The surface that the nanobody covers is mostly beta strand, bordered by the end of a helix and a short loop, and it mixes hydrophobic side chains with acidic ones. It belongs to a Bacteroidota protein containing a transcriptional regulatory protein PF0864-like C-terminal domain.

Target sequence: MPIKSYLAHAVTGKKEELKNALLRLPQCEVVLAENQDIIALVTDTVNEDEEDLLKEKIETIPSLKLLSLVSGFQTPQN

Starting nanobody: EVQLVESGGGVVQPGGSLRLSCAASGFTSRIRPMYWYRQAAGIERELIASIATLVPPKYVDSVKGRFTISRDNSENTMYLQMNSLRAEDTGLYYCAKSKSNEVSPEFVPPELDYWGQGTLVTVSS

Predicted starting complex, target first:
């Protein structure tokens, strides 16, 4: 079950809109970074096919400028 | 159907230890933030610990260094290791989870949608 971390770069001035769009996705955990227009997110999906579909859905968000993969991992801790 | 079930409460002497468990079922995501609350008799529930994937665990000052929150996402279970217990730690301990997956970098009580029934911890001489 893939768990992946991304940095989601918002279109200038649209960080809040991007945050709200990501929060509507149940497979995403969202943290606002201190940087101006960057949101950190983690995705948790049942398989790679569902991860790919989720990534495609995220990439259609109008307030998103760029989605950068940071890491992919399984179950991070006890 | 979403369900949270706490266990591991009991009676312990001051200075003792307990490990609480919270089994979560019916959730579609394991990465949503989870929380421990406690409630002493006659007062409101108090947020004591939080855990999420992207940020370090956080604690209320009164339990820092004594309590450790952890989570096993593969079994959808959260734990609270409680060491050096004091009489003021007596109360009902609840696990909780939000519908929102937003994680605050600060330790502030979120709006929570799901609660367990609670497990009683009694610290008594």
């Amino acid at each position: 079950m893939p768990i992946k971390s991304y940095l989601a770069h918002a279109v200038t001035g649209k960080k809040e809109e991007l945050k709200n769009a990501l929060l509507r996705l149940p497979q995403c955990e969202v943290v606002l970074a201190e940087n101006q227009d960057i949101i950190a997110l983690v995705t948790d999906t049942v398989n790679e096919d569902e991860e790919d579909l989720l990534k495609e859905k995220i990439e259609t968000i109008p307030s998103l400028k760029l989605l950068s993969l940071v890491s992919g991992f399984q179950t991070p801790q006890n | 159907e979403v369900q949270l079930v706490e266990s591991g409460g009991g009676v312990v002497q001051p200075g003792g230890s307990l490990r609480l468990s919270c089994a979560a079922s019916g959730f579609t995501s394991r990465i949503r933030p989870m929380y421990w609350y406690r409630q002493a008799a006659g007062i409101e529930r108090e947020l004591i610990a939080s855990i999420a994937t992207l940020v370090p665990p956080k604690y209320v000052d009164s339990v820092k260094g004594r309590f450790t929150i952890s989570r096993d996402n593969s079994e959808n279970t959260m734990y609270l290791q409680m060491n050096s217990l004091r009489a003021e730690d007596t109360g009902l301990y609840y696990c909780a989870k939000s519908k929102s997956n937003e994680v605050s970098p600060e330790f502030v009580p979120p709006e929570l949608d799901y609660w367990g029934q609670g497990t009683l911890v009694t610290v008594s001489s």

All structures and binding effects here are computed, and experiments might show something different. Residues are numbered sequentially along each chain, without an antibody numbering scheme. Each design is made from and compared with the reference, the best design so far.

## Design 1: positions 102 and 113

Changing glutamate 102 to leucine and aspartate 113 to valine, both in CDR3, is computed to be favorable. The starting nanobody cannot be placed reliably on the target, but this one can, with Leu102 against the target's hydrophobic Leu23, Val30 and Leu32. Val113 makes no lasting contact, though this comparison cannot separate the two changes. Both enter the reference.

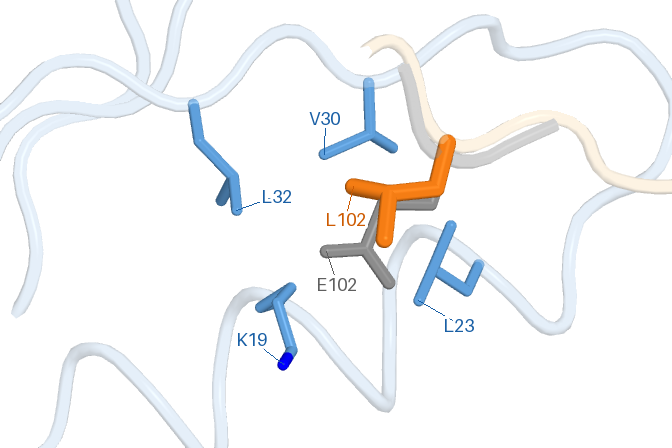
Glutamate 102 (gray) to leucine (orange), with target Lys19, Leu23, Val30 and Leu32 in blue. Here and below, any dashes link polar atoms that lie close in one sampled model; the description keeps to bonds found in a majority of the models.

## Design 2: position 31

With isoleucine 31 changed to lysine in CDR1, predicted affinity falls sharply. Ile31 rests against target Glu29, Val42 and Asp44, whereas the lysine design has no dependable binding mode. Despite the two acids, this spot seems to suit a hydrophobic side chain.

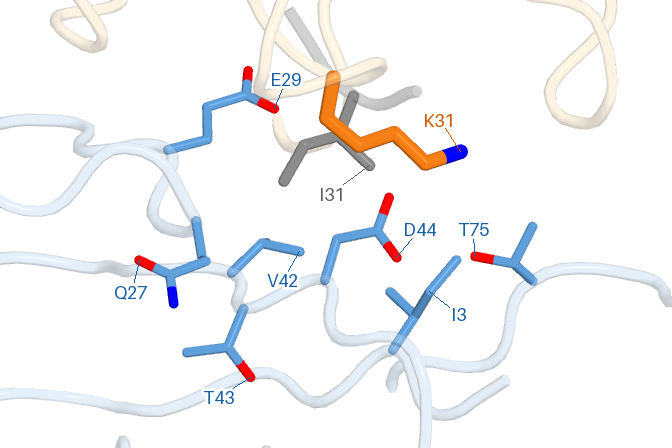
Isoleucine 31 to lysine, near target Glu29, Val42 and Asp44.

## Design 3: position 101

Changing asparagine 101 to aspartate in CDR3 makes the modelled interaction much weaker. Asn101 hydrogen-bonds to the target backbone at Leu23, Leu25 and Cys28, and its main chain pairs with target Val30. With aspartate, placement becomes uncertain. A likely reason is that aspartate, although similar in shape, cannot donate side-chain hydrogen bonds to backbone carbonyls.

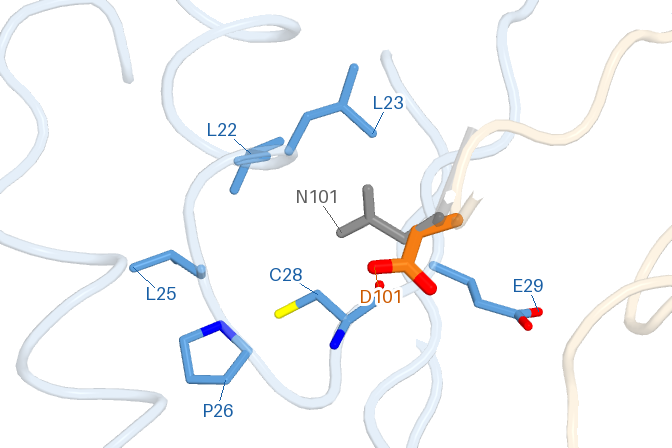
Asparagine 101 to aspartate, beside target Leu23, Leu25 and Cys28.

## Design 4: position 101

The change of asparagine 101 to isoleucine underperforms in silico, though less severely than aspartate. Again no reliable complex forms. Isoleucine also lacks the amide's hydrogen bonds, but may escape the cost of burying a charge.

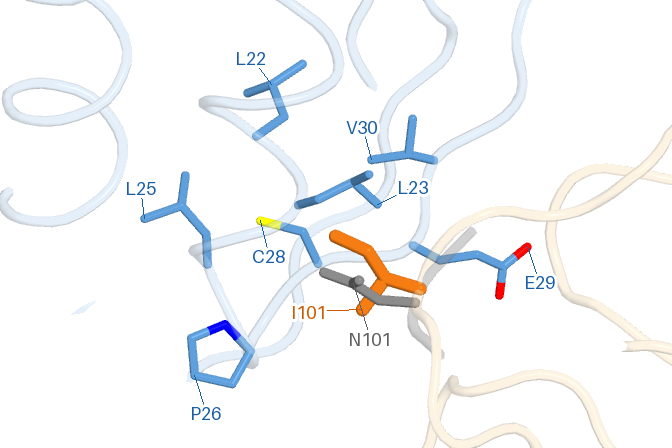
Asparagine 101 to isoleucine, with target Leu23, Leu25, Cys28 and Val30.

## Design 5: position 102

Returning leucine 102 to glutamate leaves predicted affinity about the same. Glutamate keeps the contact with target Leu23 and trades those with Val30 and Leu32 for a salt bridge to Lys19, which may compensate. This design differs from the start only by Val113, so that change appears to account for the first gain, for reasons the contacts do not reveal. The reference keeps Leu102.

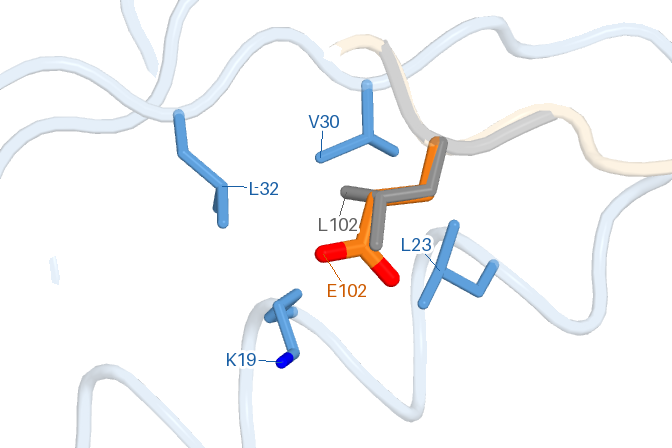
Leucine 102 to glutamate, near target Lys19 and Leu23.

## Design 6: positions 31 and 32

Together, isoleucine 31 to arginine and arginine 32 to phenylalanine are computed to be strongly unfavorable. In the reference, Arg32 hydrogen-bonds to the backbone of target Pro26, and its own backbone bonds to target Glu29. The new design has no settled position. A positive charge at binder position 31 could suffice, as lysine suggests, but either change may contribute.

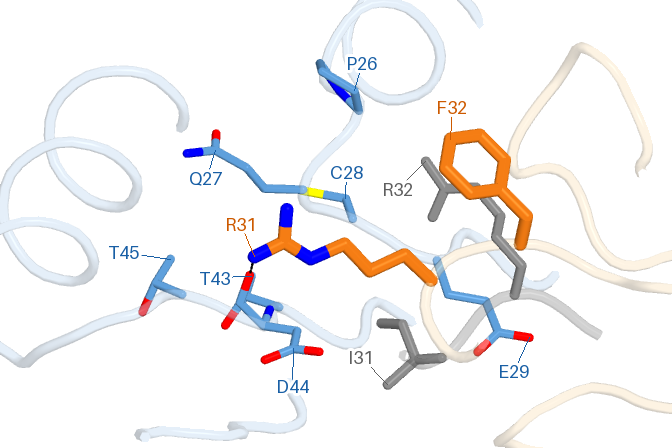
Isoleucine 31 to arginine and arginine 32 to phenylalanine, with target Pro26, Glu29 and Asp44.

## Design 7: position 30

Changing arginine 30 to glutamine in CDR1 brings a large fall in predicted affinity. Arg30 forms a salt bridge with target Asp44, lies along Met1 and Ile3, and hydrogen-bonds to the Met1 backbone. Glutamine is shorter and neutral, and the missing charge pair may be why the nanobody no longer docks reliably.

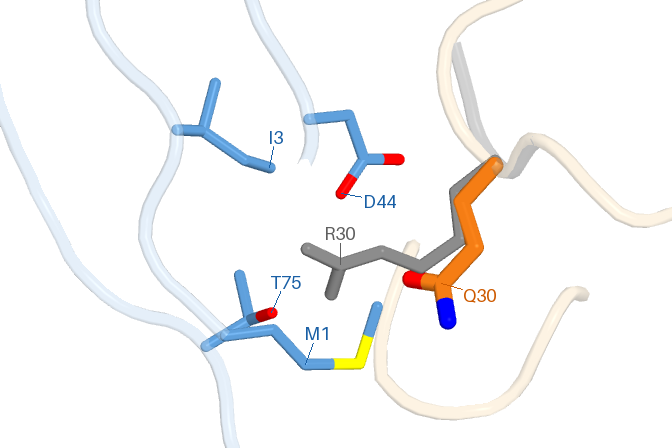
Arginine 30 to glutamine, near target Met1, Ile3 and Asp44.

## Design 8: positions 29, 31 and 55

This design combines serine 29 to arginine and isoleucine 31 to leucine in CDR1 with valine 55 to leucine in CDR2, and it outperforms the reference in silico. Ser29 only grazes target Asp44, while Arg29 bonds to its backbone and lies against target Gln27. Leu31 keeps isoleucine's partners, and Leu55 sits against target Val31, which valine scarcely reaches. Binder Arg30 loses its bond to target Met1. The longer side chains at 29 and 55 plausibly help, but no change is isolated. All three carry forward.

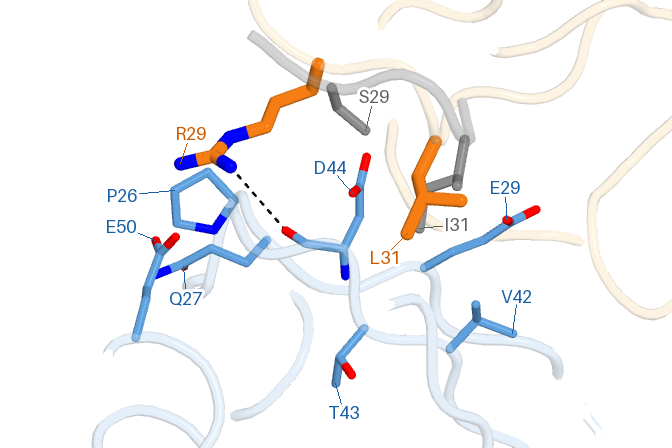
Isoleucine 31 to leucine and serine 29 to arginine, with target Gln27, Glu29, Val42 and Asp44.

## Design 9: position 105

When proline 105 changes to isoleucine in CDR3, the modelled interaction gets stronger. Proline brushes target Leu32, whereas isoleucine packs against target Glu34. Across the interface, binder Arg32 gains a salt bridge to target Glu29, so the benefit may partly reflect a shift in how the nanobody sits. Ile105 joins the reference.

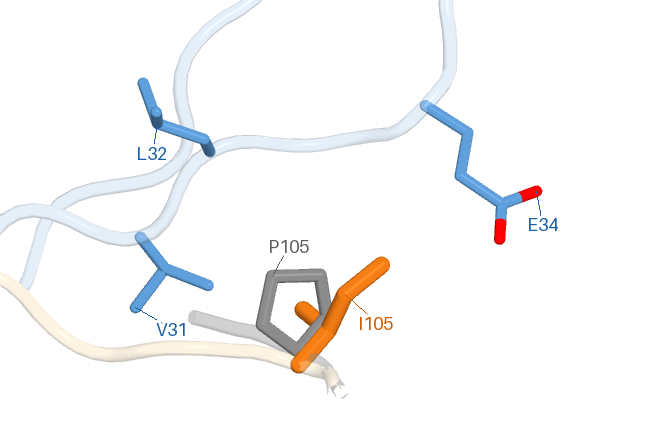
Proline 105 to isoleucine, beside target Val31, Leu32 and Glu34.

## Design 10: positions 29, 102 and 105

Changing arginine 29 to serine, leucine 102 to glutamate and isoleucine 105 to serine is computed to be very unfavorable. Position 29 loses target Pro26 and Gln27, position 102 loses target Leu32, and Ser105 hardly reaches target Glu34. Glu102 alone is tolerated in design 5, which casts suspicion on the two serines.

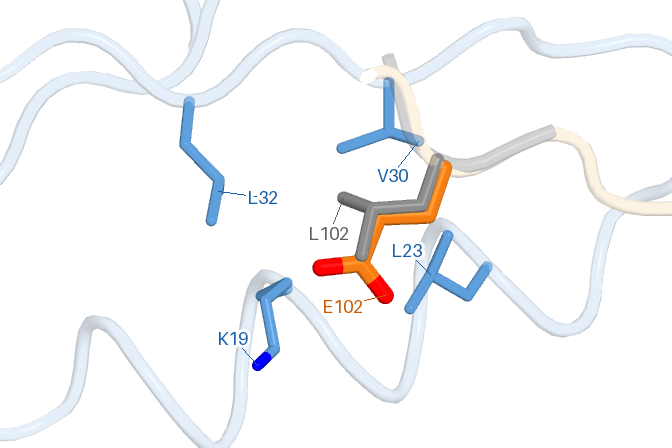
Leucine 102 to glutamate, with target Lys19, Leu23, Val30 and Leu32.

## Design 11: position 54

With leucine 54 changed to isoleucine in CDR2, predicted affinity falls. The side chain stays on target Val42 but exchanges Ser5 for Val31, and binder Arg32 loses its salt bridge to target Glu29. Branching nearer the backbone may shift the fit, at a cost that new contacts elsewhere do not repay.

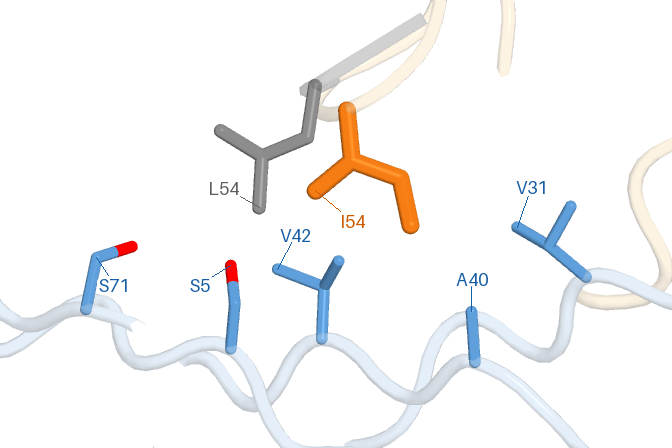
Leucine 54 to isoleucine, among target Ser5, Val31 and Val42.

## Design 12: position 29

The single change of arginine 29 to threonine underperforms by a wide margin in silico. Arg29 covers target Pro26 and Gln27, and with threonine the complex is poorly defined. A short, branched side chain probably cannot reach that loop, although reach is an incomplete explanation, since earlier designs dock with serine here.

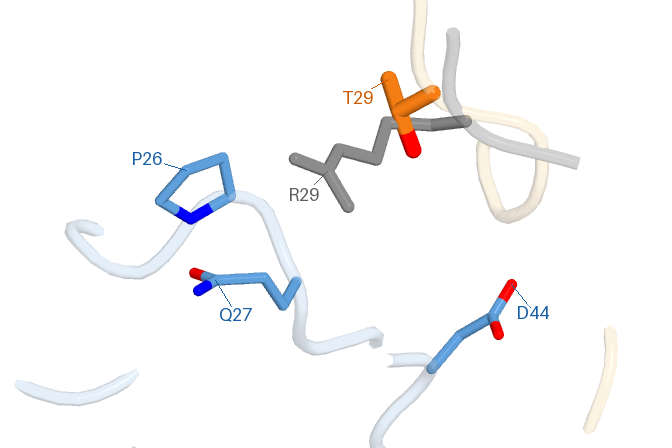
Arginine 29 to threonine, near target Pro26, Gln27 and Asp44.

## Design 13: positions 30 and 32

Changing arginine 30 to tyrosine and arginine 32 to histidine makes the modelled interaction far weaker. The salt bridges to target Asp44 and Glu29 both disappear. Tyr30 takes over target Pro26 and Gln27 from binder Arg29, and His32 makes only glancing contact. CDR1 seems to rely on its charge pairs for positioning.

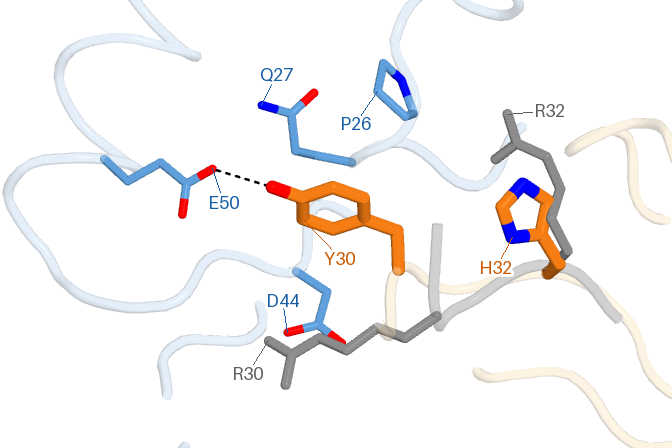
Arginine 30 to tyrosine and arginine 32 to histidine, with the old binder overlaid on the new pose near target Pro26, Gln27 and Asp44.

## Design 14: positions 55 and 102

After leucine 55 changes to glycine and leucine 102 to tyrosine, predicted affinity falls steeply. Glycine has no side chain to offer target Val31, and tyrosine keeps target Leu32 but loses Leu23. Binder Arg32 also loses its salt bridge. Reduced hydrophobic contact at either position could be responsible.

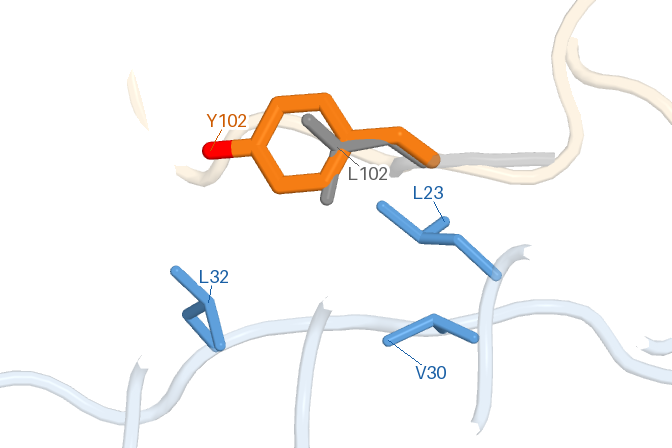
Leucine 102 to tyrosine, beside target Leu23, Val30 and Leu32.

## Design 15: positions 29 and 102

The pairing of arginine 29 to glutamine with leucine 102 to aspartate is computed to be highly unfavorable. The old residues cover target Pro26 and Gln27, and Leu23 and Leu32, respectively, while the new design cannot be placed with confidence. Losing arginine may matter, as may bringing a short, charged side chain to a hydrophobic patch.

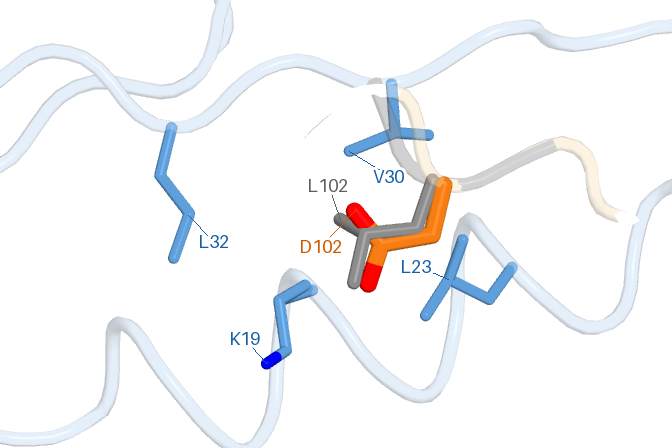
Leucine 102 to aspartate, near target Lys19, Leu23 and Leu32.

## Design 16: positions 101 and 102

With asparagine 101 changed to proline and leucine 102 to methionine, the design greatly underperforms in silico. No clear binding mode remains. Proline lacks both the side-chain amide that bonds to target Leu23, Leu25 and Cys28 and a backbone NH. It is the likelier cause, but methionine is not tested alone.

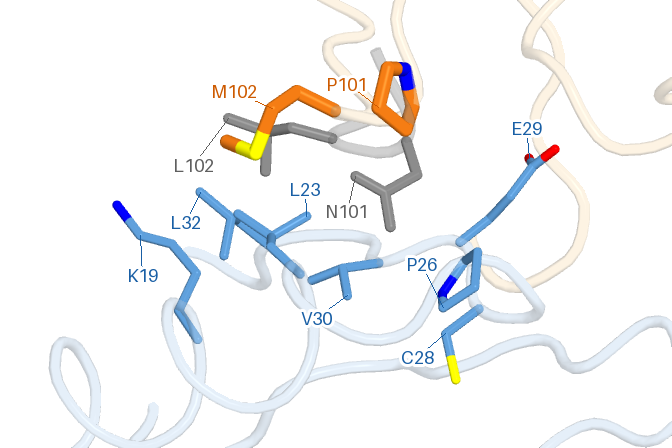
Asparagine 101 to proline and leucine 102 to methionine, with target Leu23, Cys28, Val30 and Leu32.

## Design 17: positions 31, 102 and 105

Here leucine 31 changes to isoleucine, leucine 102 to glutamate and isoleucine 105 to leucine, and the modelled interaction gets much weaker. Ile31 adds target Val42, Glu102 loses target Leu32, and position 105 moves from target Glu34 to Leu32. These modest shifts do not explain so large an effect, though binder Arg32 again loses its salt bridge.

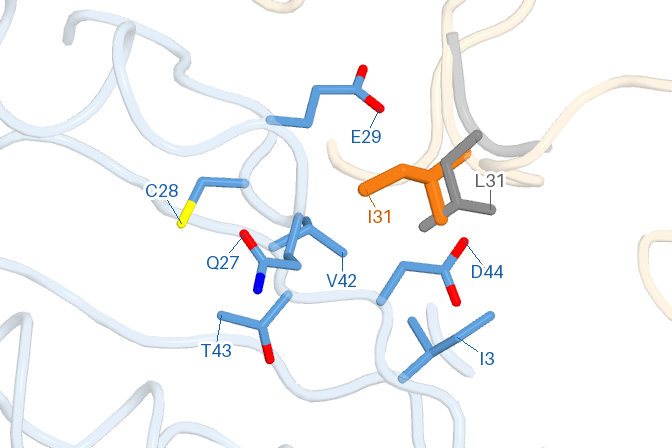
Leucine 31 to isoleucine, among target Ile3, Glu29, Val42 and Asp44.

## Design 18: position 30

On changing arginine 30 to serine, predicted affinity falls a long way. Arg30 pairs with target Asp44, hydrogen-bonds to Thr75 and touches Ile3, while serine holds no stable contact. Binder Arg29 leaves target Pro26 and Gln27 to pair with Asp44 instead, which is apparently a poor substitute.

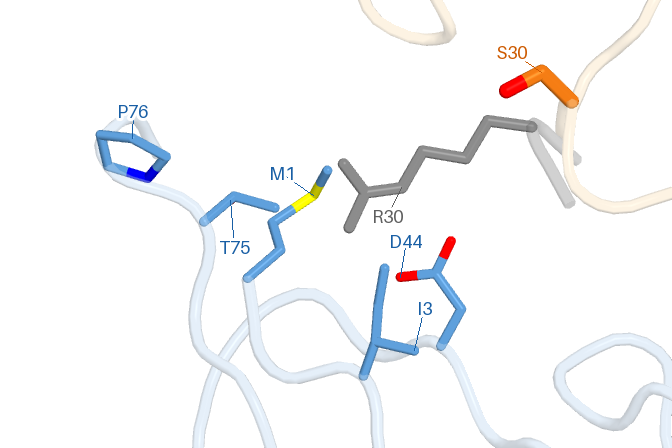
Arginine 30 to serine, near target Ile3, Asp44 and Thr75.

## Design 19: position 53

Changing threonine 53 to valine in CDR2 is computed to be favorable. Valine keeps the contact with target Val42 and adds one with Glu29. Replacing a hydroxyl with a methyl preserves shape and probably makes the side chain easier to bury. Val53 is retained.

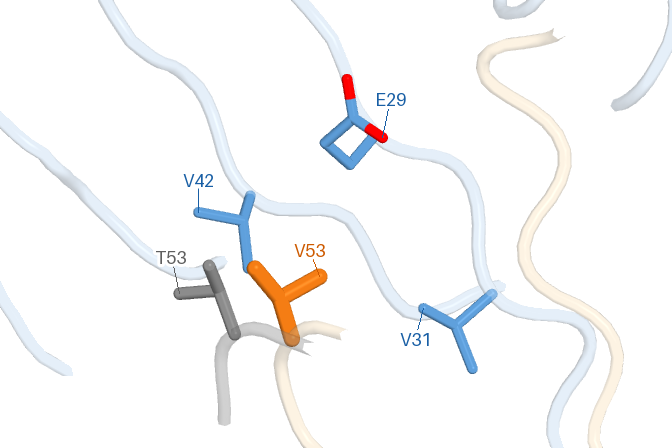
Threonine 53 to valine, beside target Glu29, Val31 and Val42.

## What the target wants from a binder

Design 19 is the best overall, with a confidently modelled interface and a predicted affinity far above that of the start. It carries Arg29, Leu31, Val53, Leu55, Leu102, Ile105 and Val113 as its changes.

Final nanobody: EVQLVESGGGVVQPGGSLRLSCAASGFTRRLRPMYWYRQAAGIERELIASIAVLLPPKYVDSVKGRFTISRDNSENTMYLQMNSLRAEDTGLYYCAKSKSNLVSIEFVPPELVYWGQGTLVTVSS

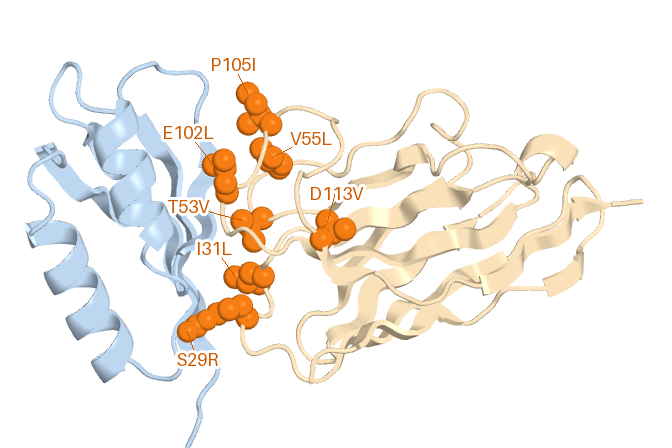
The final complex, with the target in pale blue, the binder in pale orange and side chains that differ from the start as orange spheres.

In CDR1, the predictions favor three arginines around one aliphatic residue. Arg30 pairs with target Asp44, Arg32 pairs with target Glu29, and Arg29 covers target Pro26 and Gln27. Single changes support Arg29 and Arg30, while the evidence for Arg32 is indirect. Position 31 takes leucine or isoleucine.

In CDR3, they favor Asn101, whose amide bonds to the target backbone at the end of the helix, while the main chains of Asn101 and Val103 pair with target Val30. Position 102 accepts leucine and, in one background, glutamate. In CDR2, hydrophobic Val53 and Leu54 suit the surface around target Val42. Leu55, Ile105 and Val113 make no firm contact in the final model, so their roles are less clear.

The predictions disfavor shortening the arginines at 29 and 30, placing a positive charge at 31, replacing Asn101, and using isoleucine in place of Leu54.